# Shaping a minibinder against a Burkholderia short-chain dehydrogenase

The target was a short-chain dehydrogenase from Burkholderia, and the sequence used here may be a single domain of the enzyme.

Target sequence: MNDQSPVWFISGASSGLGRALADAVLERGRRAVVTARRPDSLSDLTGRYGERALASPLDVTDPASIASAVEQARSRFGAIDVLVNGAGCGYLAAI

The site took in a target helix carrying Leu17, Ala20, Leu21, Ala24 and Arg28, a second helix carrying Ile66 and Val70, and strand residues including Trp8 and Val82 through Asn85. The binder was an 84-residue miniprotein.

Starting binder: MSSEKILIILLSPNFSDRKKRLNIFLNIYKNVLSPRTFARLRGIDPSKIKPGEIYISDGVKIVVFDANSSKEKVAEEILEYYDR

A model of the two together, with the target as the first chain:
């Protein structure tokens, strides 16, 4: 197994563009940390792609949540090679 | 190979949304980028960031995509860029 596949970190991976990108990345054999405020919404990704997908809770407005998600990514995969800002202002507006 | 990082910035057409999105993600960038690279990213005027621009600093490539297309098309564009 080639452990050198790039590691993607995708904020806002539960829906929209972030989800579409996460699906495409994982389908192509890359490793991905897929994040959402409620990681239960990501269970189908982790079930489908197994060890290549790490679901992490992430609140982009909470620095401690961010640090935890980044630390989990580094602990699981050793690196973050591609970072995508998929979550956004639309999420905040939907409070 | 793993020393180079790629930061993908997805832009909306609304400037205030663009600035707000970048500010929200600064704490993520701070945790991933070196302090020097993060400082250079913070120096970029958000109002001047354009789709298609590539900024290279300290082993990091910052690539900007327009999020105006369908989500499937934008996802394909991002992967095509990365895999080129």
């Amino acid at each position: 197994m080639n452990d050198q596949s790039p590691v993607w970190f995708i904020s806002g991976a539960s829906s929209g563009l972030g989800r579409a990108l996460a699906d495409a990345v994982l389908e192509r054999g890359r490793r991905a940390v897929v994040t959402a405020r409620r990681p239960d919404s990501l269970s189908d990704l982790t079930g489908r792609y197994g060890e290549r997908a790490l679901a992490s809770p992430l609140d982009v407005t909470d620095p401690a949540s961010i640090a935890s998600a980044v630390e989990q990514a580094r602990s699981r995969f050793g690196a973050i090679d591609v970072l995508v800002n998929g979550a956004g202002c639309g999420y905040l507006a939907a409070i | 190979m793993s020393s180079e990082k790629i930061l993908i910035i997805l832009l909306s057409p609304n400037f205030s949304d663009r600035k707000k999105r970048l500010n929200i993600f600064l704490n993520i960038y701070k945790n991933v980028l070196s302090p020097r690279t993060f400082a250079r990213l913070r120096g970029i005027d958000p109002s001047k960031i354009k789709p298609g621009e590539i900024y290279i600093s300290d082993g990091v490539k910052i690539v900007v995509f327009d999020a105006n297309s369908s989500k499937e098309k934008v996802a394909e564009e991002i992967l095509e860029y990365y895999d080129r």

Initially, the binder's helix 3 lay against the target's Leu17 helix and Trp8, while its helix 1 reached Ile66, Val70 and the Leu83 strand. Every structure and binding effect described here was computed, not measured.

## Helix 3 and the binder's loops

The first mutant, S2A + E76S, was predicted to be harmful relative to the starting design. Binder position 2, in the N-terminal loop, made no lasting contact as serine or alanine. Glu76 in helix 3 had formed a salt bridge with the target's Arg28, which the short, uncharged serine could not replace. That may have contributed, but the mutations were not tested separately. The starting design remained the running best.

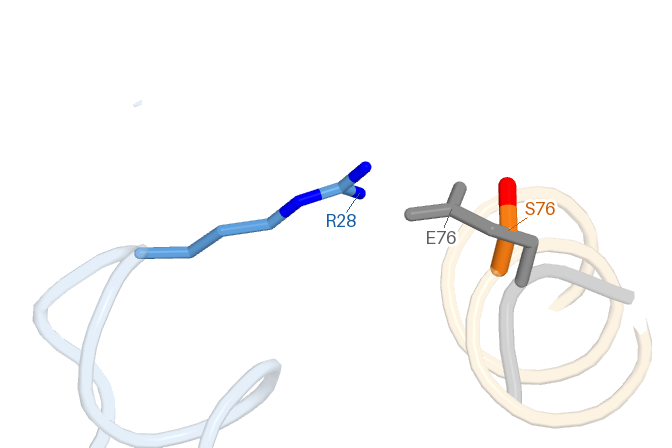
E76S beside the target's Arg28, with the old side chain in gray, the new one in orange and the target in blue. Each close-up shows one of several predicted models, with close polar atoms joined by dashes; the description keeps to bonds found in a majority of the models.

With A67S, predicted binding was weaker. This binder loop position had no steady hold on the target before or after gaining a hydroxyl. Elsewhere, the binder's Arg21 and Tyr29 picked up contacts with the target's Cys89 and Phe9, respectively, so the contacts did not account for the decline.

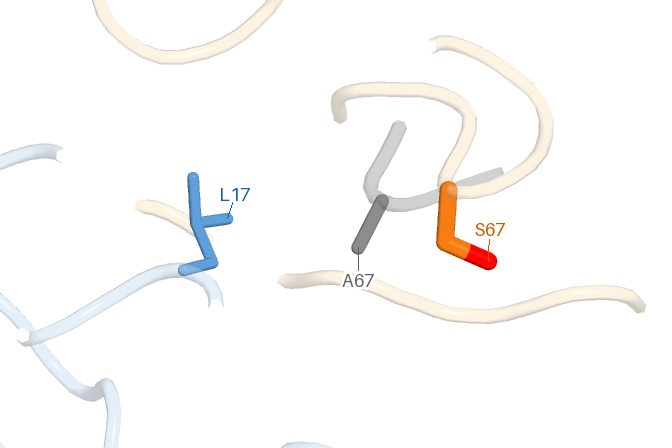
A67S, shown with the target's Leu17.

I78Q + Y82R produced a large predicted loss. In helix 3, Ile78 had rested on the target's Leu21, and Tyr82 on the target's Trp8 and Val82. The glutamine only grazed Trp8 and the arginine found no stable partner. The binder also shifted, losing its Glu76 salt bridge. Polar side chains probably suited this greasy patch poorly, though the damage could not be divided between them.

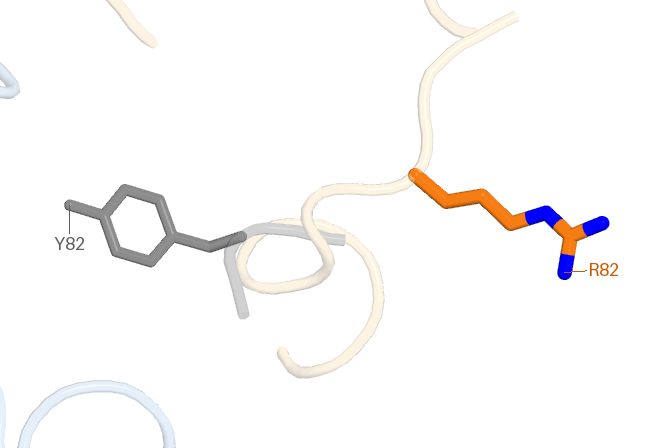
Y82R, with the old binder laid onto the new pose and no target residue near enough to draw.

S2M + E76D was inferior by the score. Binder residue 2 again stayed clear of the target, while Asp76, shorter than glutamate but still negative, kept the salt bridge to the target's Arg28. Preserving the bridge was therefore not enough, which also cast doubt on it as the explanation for the first mutant.

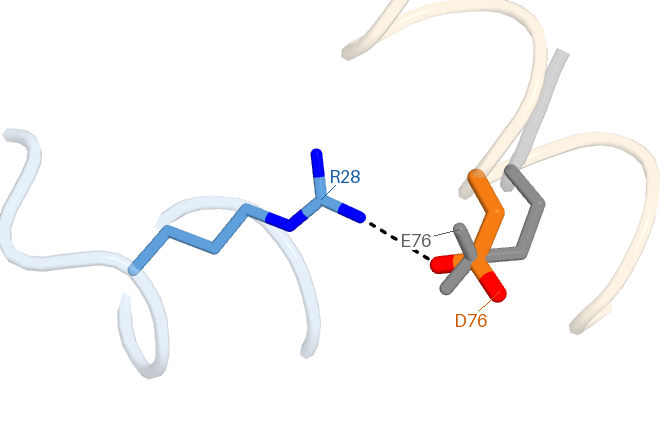
E76D alongside the target's Arg28.

## The N-terminus and strand 1

E4V left predicted binding about the same. The binder's Glu4 had no regular partner, whereas valine settled against the target's hydrophobic Ile80 and Leu83. Meanwhile, the binder's Glu76 lost its bridge to Arg28. The two effects may have offset each other, or both may have mattered little. The mutation was not kept.

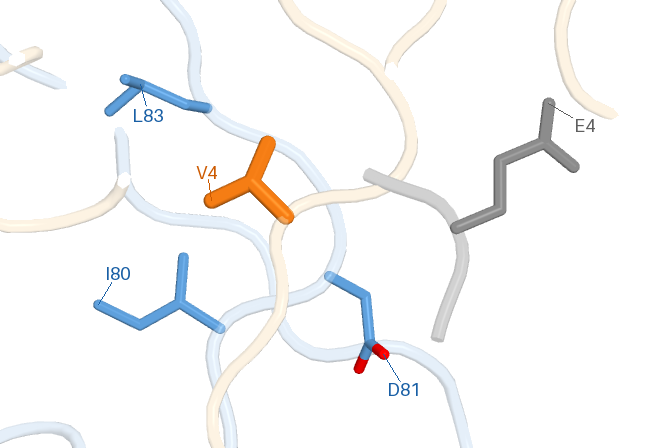
E4V with the target's Ile80, Asp81 and Leu83, the old binder overlaid on the new pose.

M1Q was predicted to be helpful and became the running best. Neither methionine nor glutamine at the binder's tip touched the target consistently. The differences appeared in binder strand 1, where Leu7 gained a backbone hydrogen bond with the target's Asp81 and contact with its Val82, and Ile9 met Trp8. Better seating of this strand may explain the gain, although how the first residue would cause it was unclear.

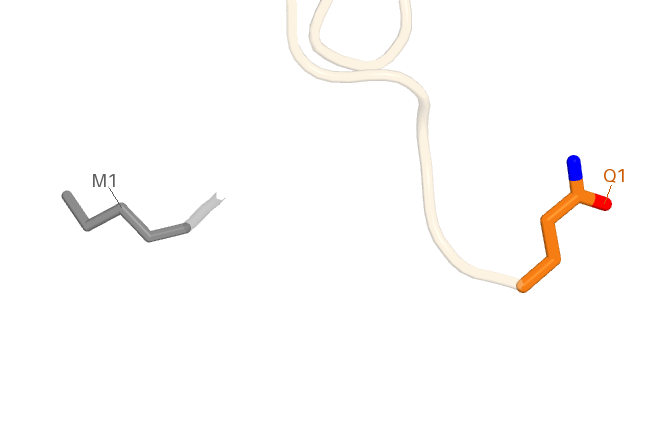
M1Q, with the old binder superimposed on the new pose and no target residue close enough to show.

Adding L11T made the design less likely to bind, by the model. Leu11 in binder strand 1 had nestled among the target's Leu17, Val84 and Gly86, but threonine merely brushed Cys89. The pose moved: the recent Leu7 and Ile9 contacts disappeared, and the binder's Lys5 paired with the backbone of the target's Asp81 and Leu83. Leucine's larger, nonpolar side chain seemed to help hold the strand in place.

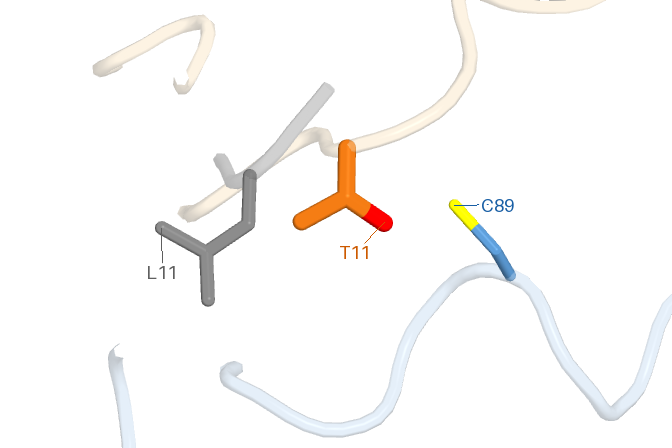
L11T near the target's Cys89, with the old binder laid over the new pose.

Predicted binding was far weaker for K5Q + I8R. The binder's Lys5, just before strand 1, had lightly touched the target's Ile80 and Asp81, and glutamine lost even that. Position 8 skimmed the target's Leu83 as either isoleucine or arginine. These were small local changes, yet the binder adopted a different pose. Replacing a strand-favoring hydrophobic residue with a charged one may have unsettled the strand, but neither mutation was isolated.

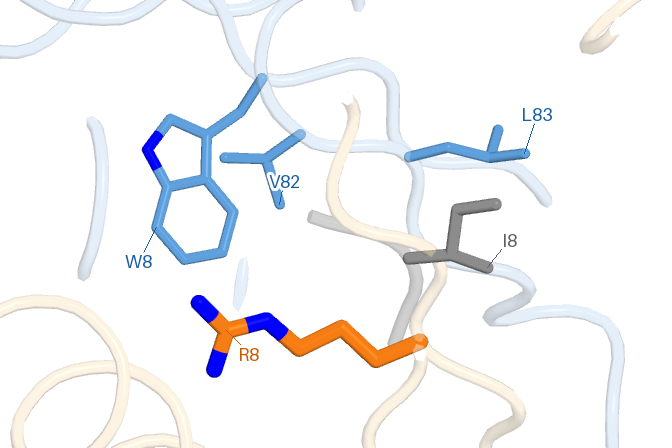
I8R with the target's Trp8, Val82 and Leu83.

## Helices 1 and 3 and their neighbors

N31E + Y82V brought a predicted gain, and both mutations joined M1Q in the running best. In binder helix 1, Glu31 kept the asparagine's contacts with the target's Ile66, Ala67 and Val70, but not its backbone hydrogen bond to Arg74. In helix 3, valine still covered the target's Trp8 and Val82, giving up only the tyrosine's contact with Pro6.

Elsewhere, the binder's Arg21 gained a hydrogen bond to the backbone of the target's Gly88, while Leu7 and Ile9 lost their packing on the target's Val82 and Trp8. A small hydrophobic residue apparently sufficed at binder position 82, though neither mutation could be credited alone.

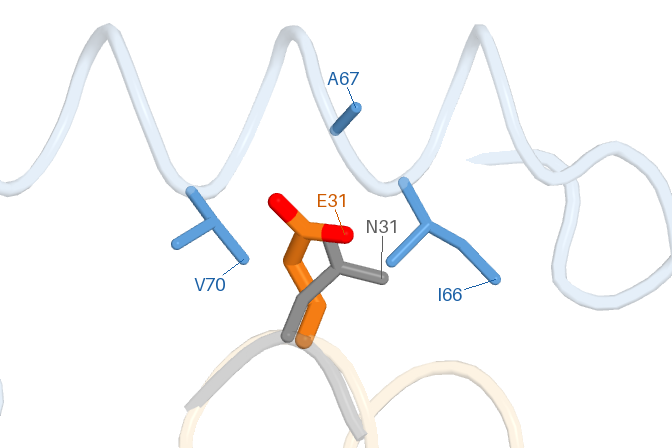
N31E against the target's Ile66, Ala67 and Val70.

S16E + R21K was predicted to be harmless but brought no improvement, so it was set aside. Binder loop position 16 stayed off the target in both forms. In helix 1, lysine traded the arginine's hydrogen bond to the target's Gly88 for packing on Cys89, and the binder's Phe25 gained contact with Val60. The Gly88 bond looked replaceable.

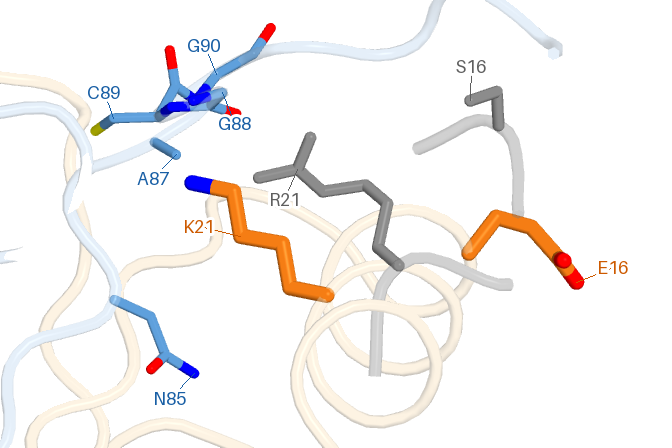
R21K and S16E, shown with the target's Asn85, Ala87, Gly88, Cys89 and Gly90.

By the score, K71P was inferior to the running best. Lys71 in binder helix 3 had lain across the target's Gly16, Leu17 and Ala20, and the shorter proline no longer reached Ala20. The strand pairing changed too: the binder's Leu7 lost its backbone bonds to the target's Asp81 and Leu83, and Ile6 took over the one to Asp81. Whether the local loss or this distant rearrangement mattered more was uncertain.

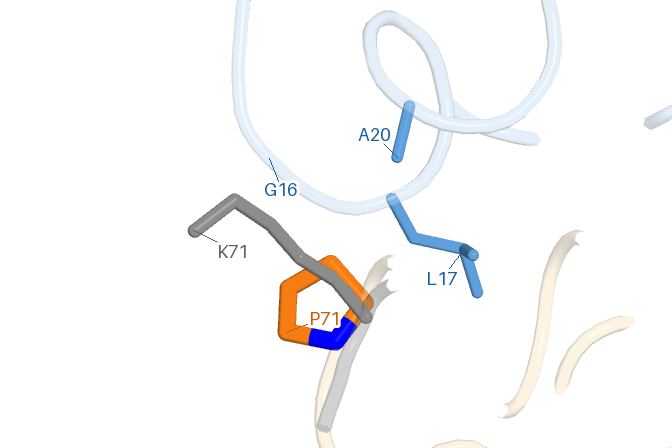
K71P next to the target's Gly16, Leu17 and Ala20.

L10N made no appreciable difference to predicted binding and was not adopted. Although it sat in binder strand 1, position 10 had no steady target contact as leucine or asparagine, which probably explains why it tolerated a polar residue. The binder's Arg21 again lost its bond to the target's Gly88 without evident cost.

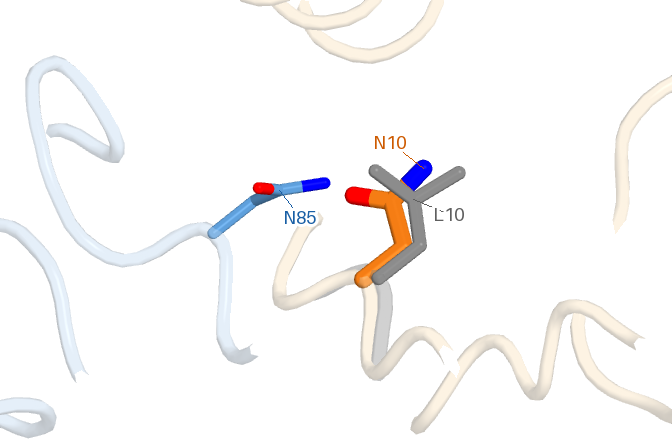
L10N, shown with the target's Asn85.

For L22R + K71P, predicted binding was essentially unchanged, and the running best stood. Position 22 in binder helix 1 engaged nothing on the target before or after. Pro71 again kept the target's Gly16 and Leu17 but missed Ala20. The binder's Val32 also lost Val70, and its Asp83 lost the bridge to Arg28.

Arg22 may have compensated indirectly for the proline, but the contacts did not show how. The strand bonds lost with K71P alone were not lost here, which suggested that they mattered more than the Ala20 contact.

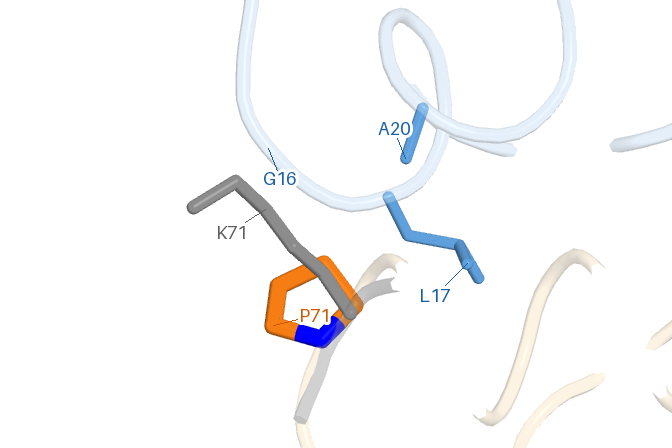
K71P in the double mutant, with the target's Gly16, Leu17 and Ala20.

F25Y + E31Q, both in binder helix 1, came out neutral in the predictions and was not retained. Tyrosine leaned on the target's Asn85 just as phenylalanine had. Gln31 kept the target's Ile66 and Ala67 but let go of Val70, and the binder's Arg21 lost its Gly88 bond. In this pairing, at least, position 31 did not need a negative charge.

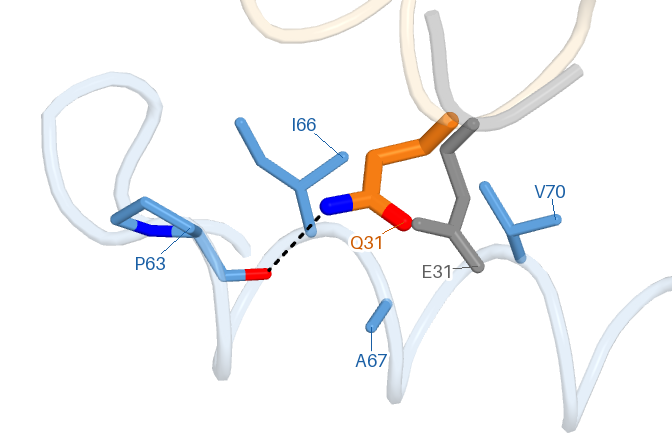
E31Q with the target's Pro63, Ile66, Ala67 and Val70.

The model rated F25H about as likely to bind as the running best, which stayed in place. Histidine preserved the contact with the target's Asn85, added Ala87 and hydrogen-bonded to Ser11. The binder's Ile6 and Leu11 gained packing on the target's Leu83 and Val84, while the Gly88 bond disappeared. This partly polar spot seemed to accept various rings without rewarding the extra contacts.

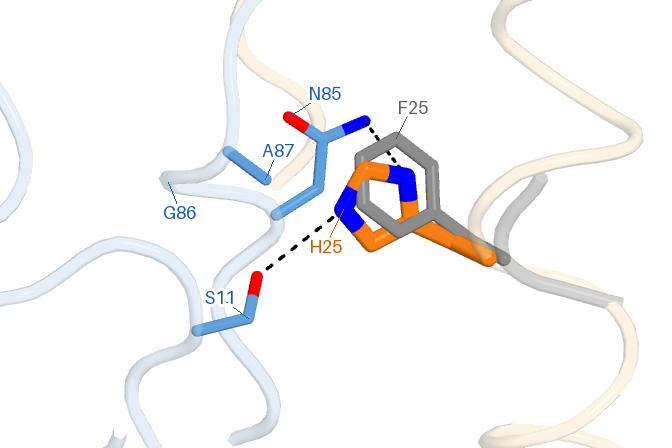
F25H among the target's Ser11, Asn85, Gly86 and Ala87.

## The Ala20 surface, the strand edge and the C-terminus

K5N + A75F was predicted to be very harmful. Binder residue 5 went from grazing the target's Ile80 and Asp81 to grazing only Asp81. In helix 3, Phe75 touched the target's Ala20 and Leu21 as alanine had, but its neighbors lost their grip: Lys71 left Gly16 and Ala20, and Val74 left Leu17. Renewed packing by the binder's Leu7 and Ile9 did not make up for it.

The bulky ring plausibly wedged the helices apart. However, both mutants that replaced Lys5 fared very badly in the predictions, so that mutation could not be dismissed.

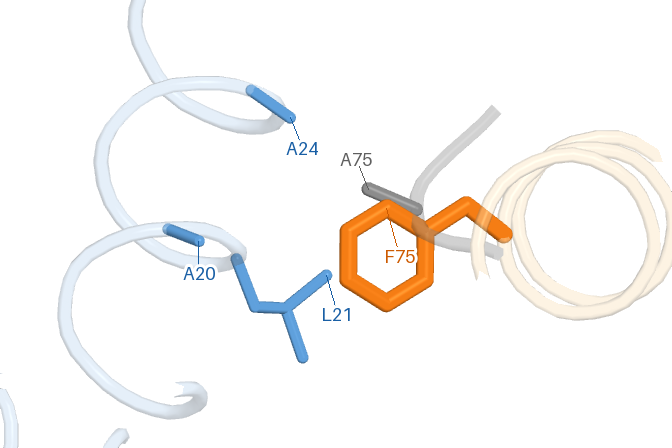
A75F with the target's Ala20, Leu21 and Ala24, the old binder laid onto the new pose.

I6F resulted in a predicted loss. Ile6 in binder strand 1 had made only glancing contact with the target's Ile80 and Asp81. Phenylalanine packed on the target's Val82 and formed backbone bonds with Asp81 and Leu83, displacing the binder's Leu7 from that role. The pose shifted, and the binder's Ile8 moved from packing on Leu83 to packing on Val84. The strand appeared to have slipped by one residue into a less favorable register.

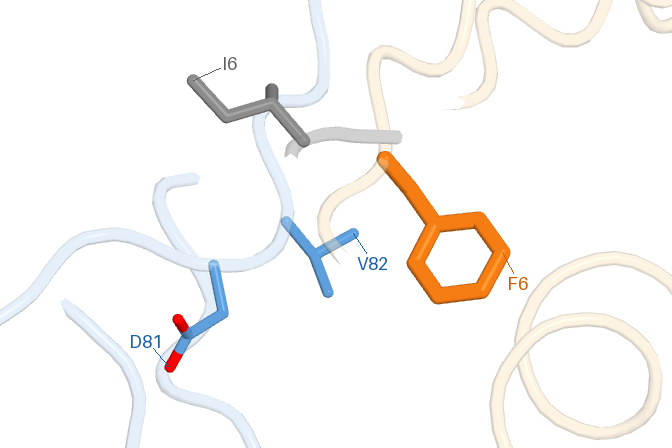
I6F beside the target's Asp81 and Val82, with the old binder overlaid on the new pose.

D83T had little effect on predicted binding and was not carried forward. Asp83, at the end of binder helix 3, had formed salt bridges with the target's Arg28 and Arg30, whereas threonine only brushed Arg30. Charge pairs at an interface's rim compete with water, which may be why these were dispensable.

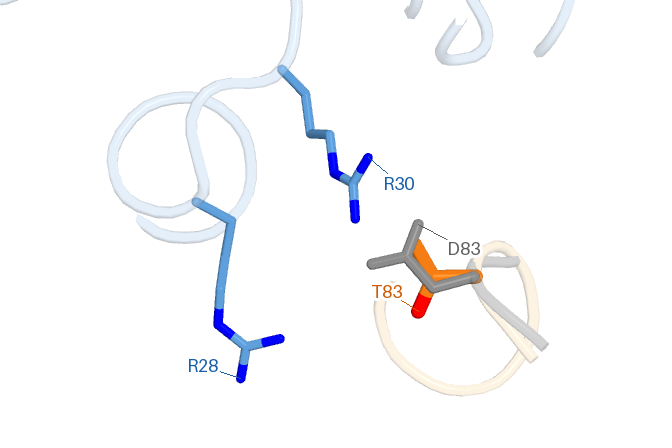
D83T with the target's Arg28 and Arg30.

## What this target wants from a binder

The best design overall carried M1Q + N31E + Y82V. It was superior to the start by the score, and its interface was predicted with confidence.

Final binder: QSSEKILIILLSPNFSDRKKRLNIFLNIYKEVLSPRTFARLRGIDPSKIKPGEIYISDGVKIVVFDANSSKEKVAEEILEYVDR

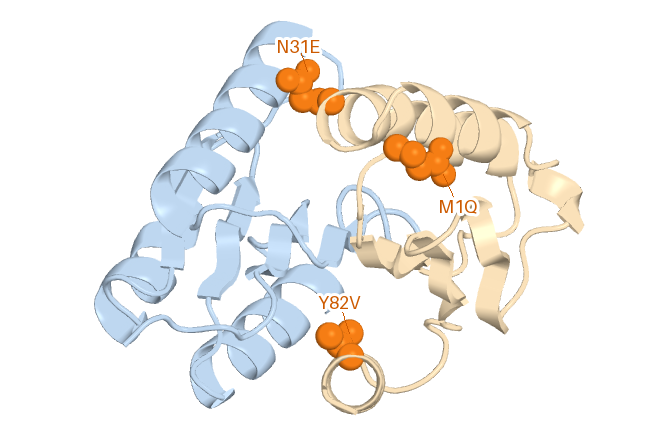
The final complex, with the target in pale blue, the binder in pale orange and side chains that differ from the start as orange spheres.

The predictions favored a binder strand paired with the target's strand, with Leu7 bonding to the backbone of Asp81 and Leu83, and Ile9 to that of Leu83 and Asn85. They favored keeping leucine at binder position 11, against the target's Leu17, and isoleucine at 6. Retaining the binder's Lys5 and Ile8 also looked prudent, though that evidence came from double mutants.

On helix 3, the model favored a close hydrophobic fit: Val74 and a small Ala75 against the target's Leu17, Ala20 and Leu21, followed by Ile78, Leu79 and a nonpolar residue at 82 around the target's Trp8. Lysine was safer than proline at 71. On helix 1, Ile24, Ile28, Tyr29 and Val32 supplied packing against the target's Val60, Ile66, Leu83 and Val70, although none was varied. Binder positions 21, 25 and 31 allowed some choice, and the salt bridges to Arg28 and Arg30 appeared secondary.

The changes to avoid, by these predictions, were polar residues at binder positions 11, 78 and 82, probably bulk at 75, and mutations that pulled the paired strand out of register.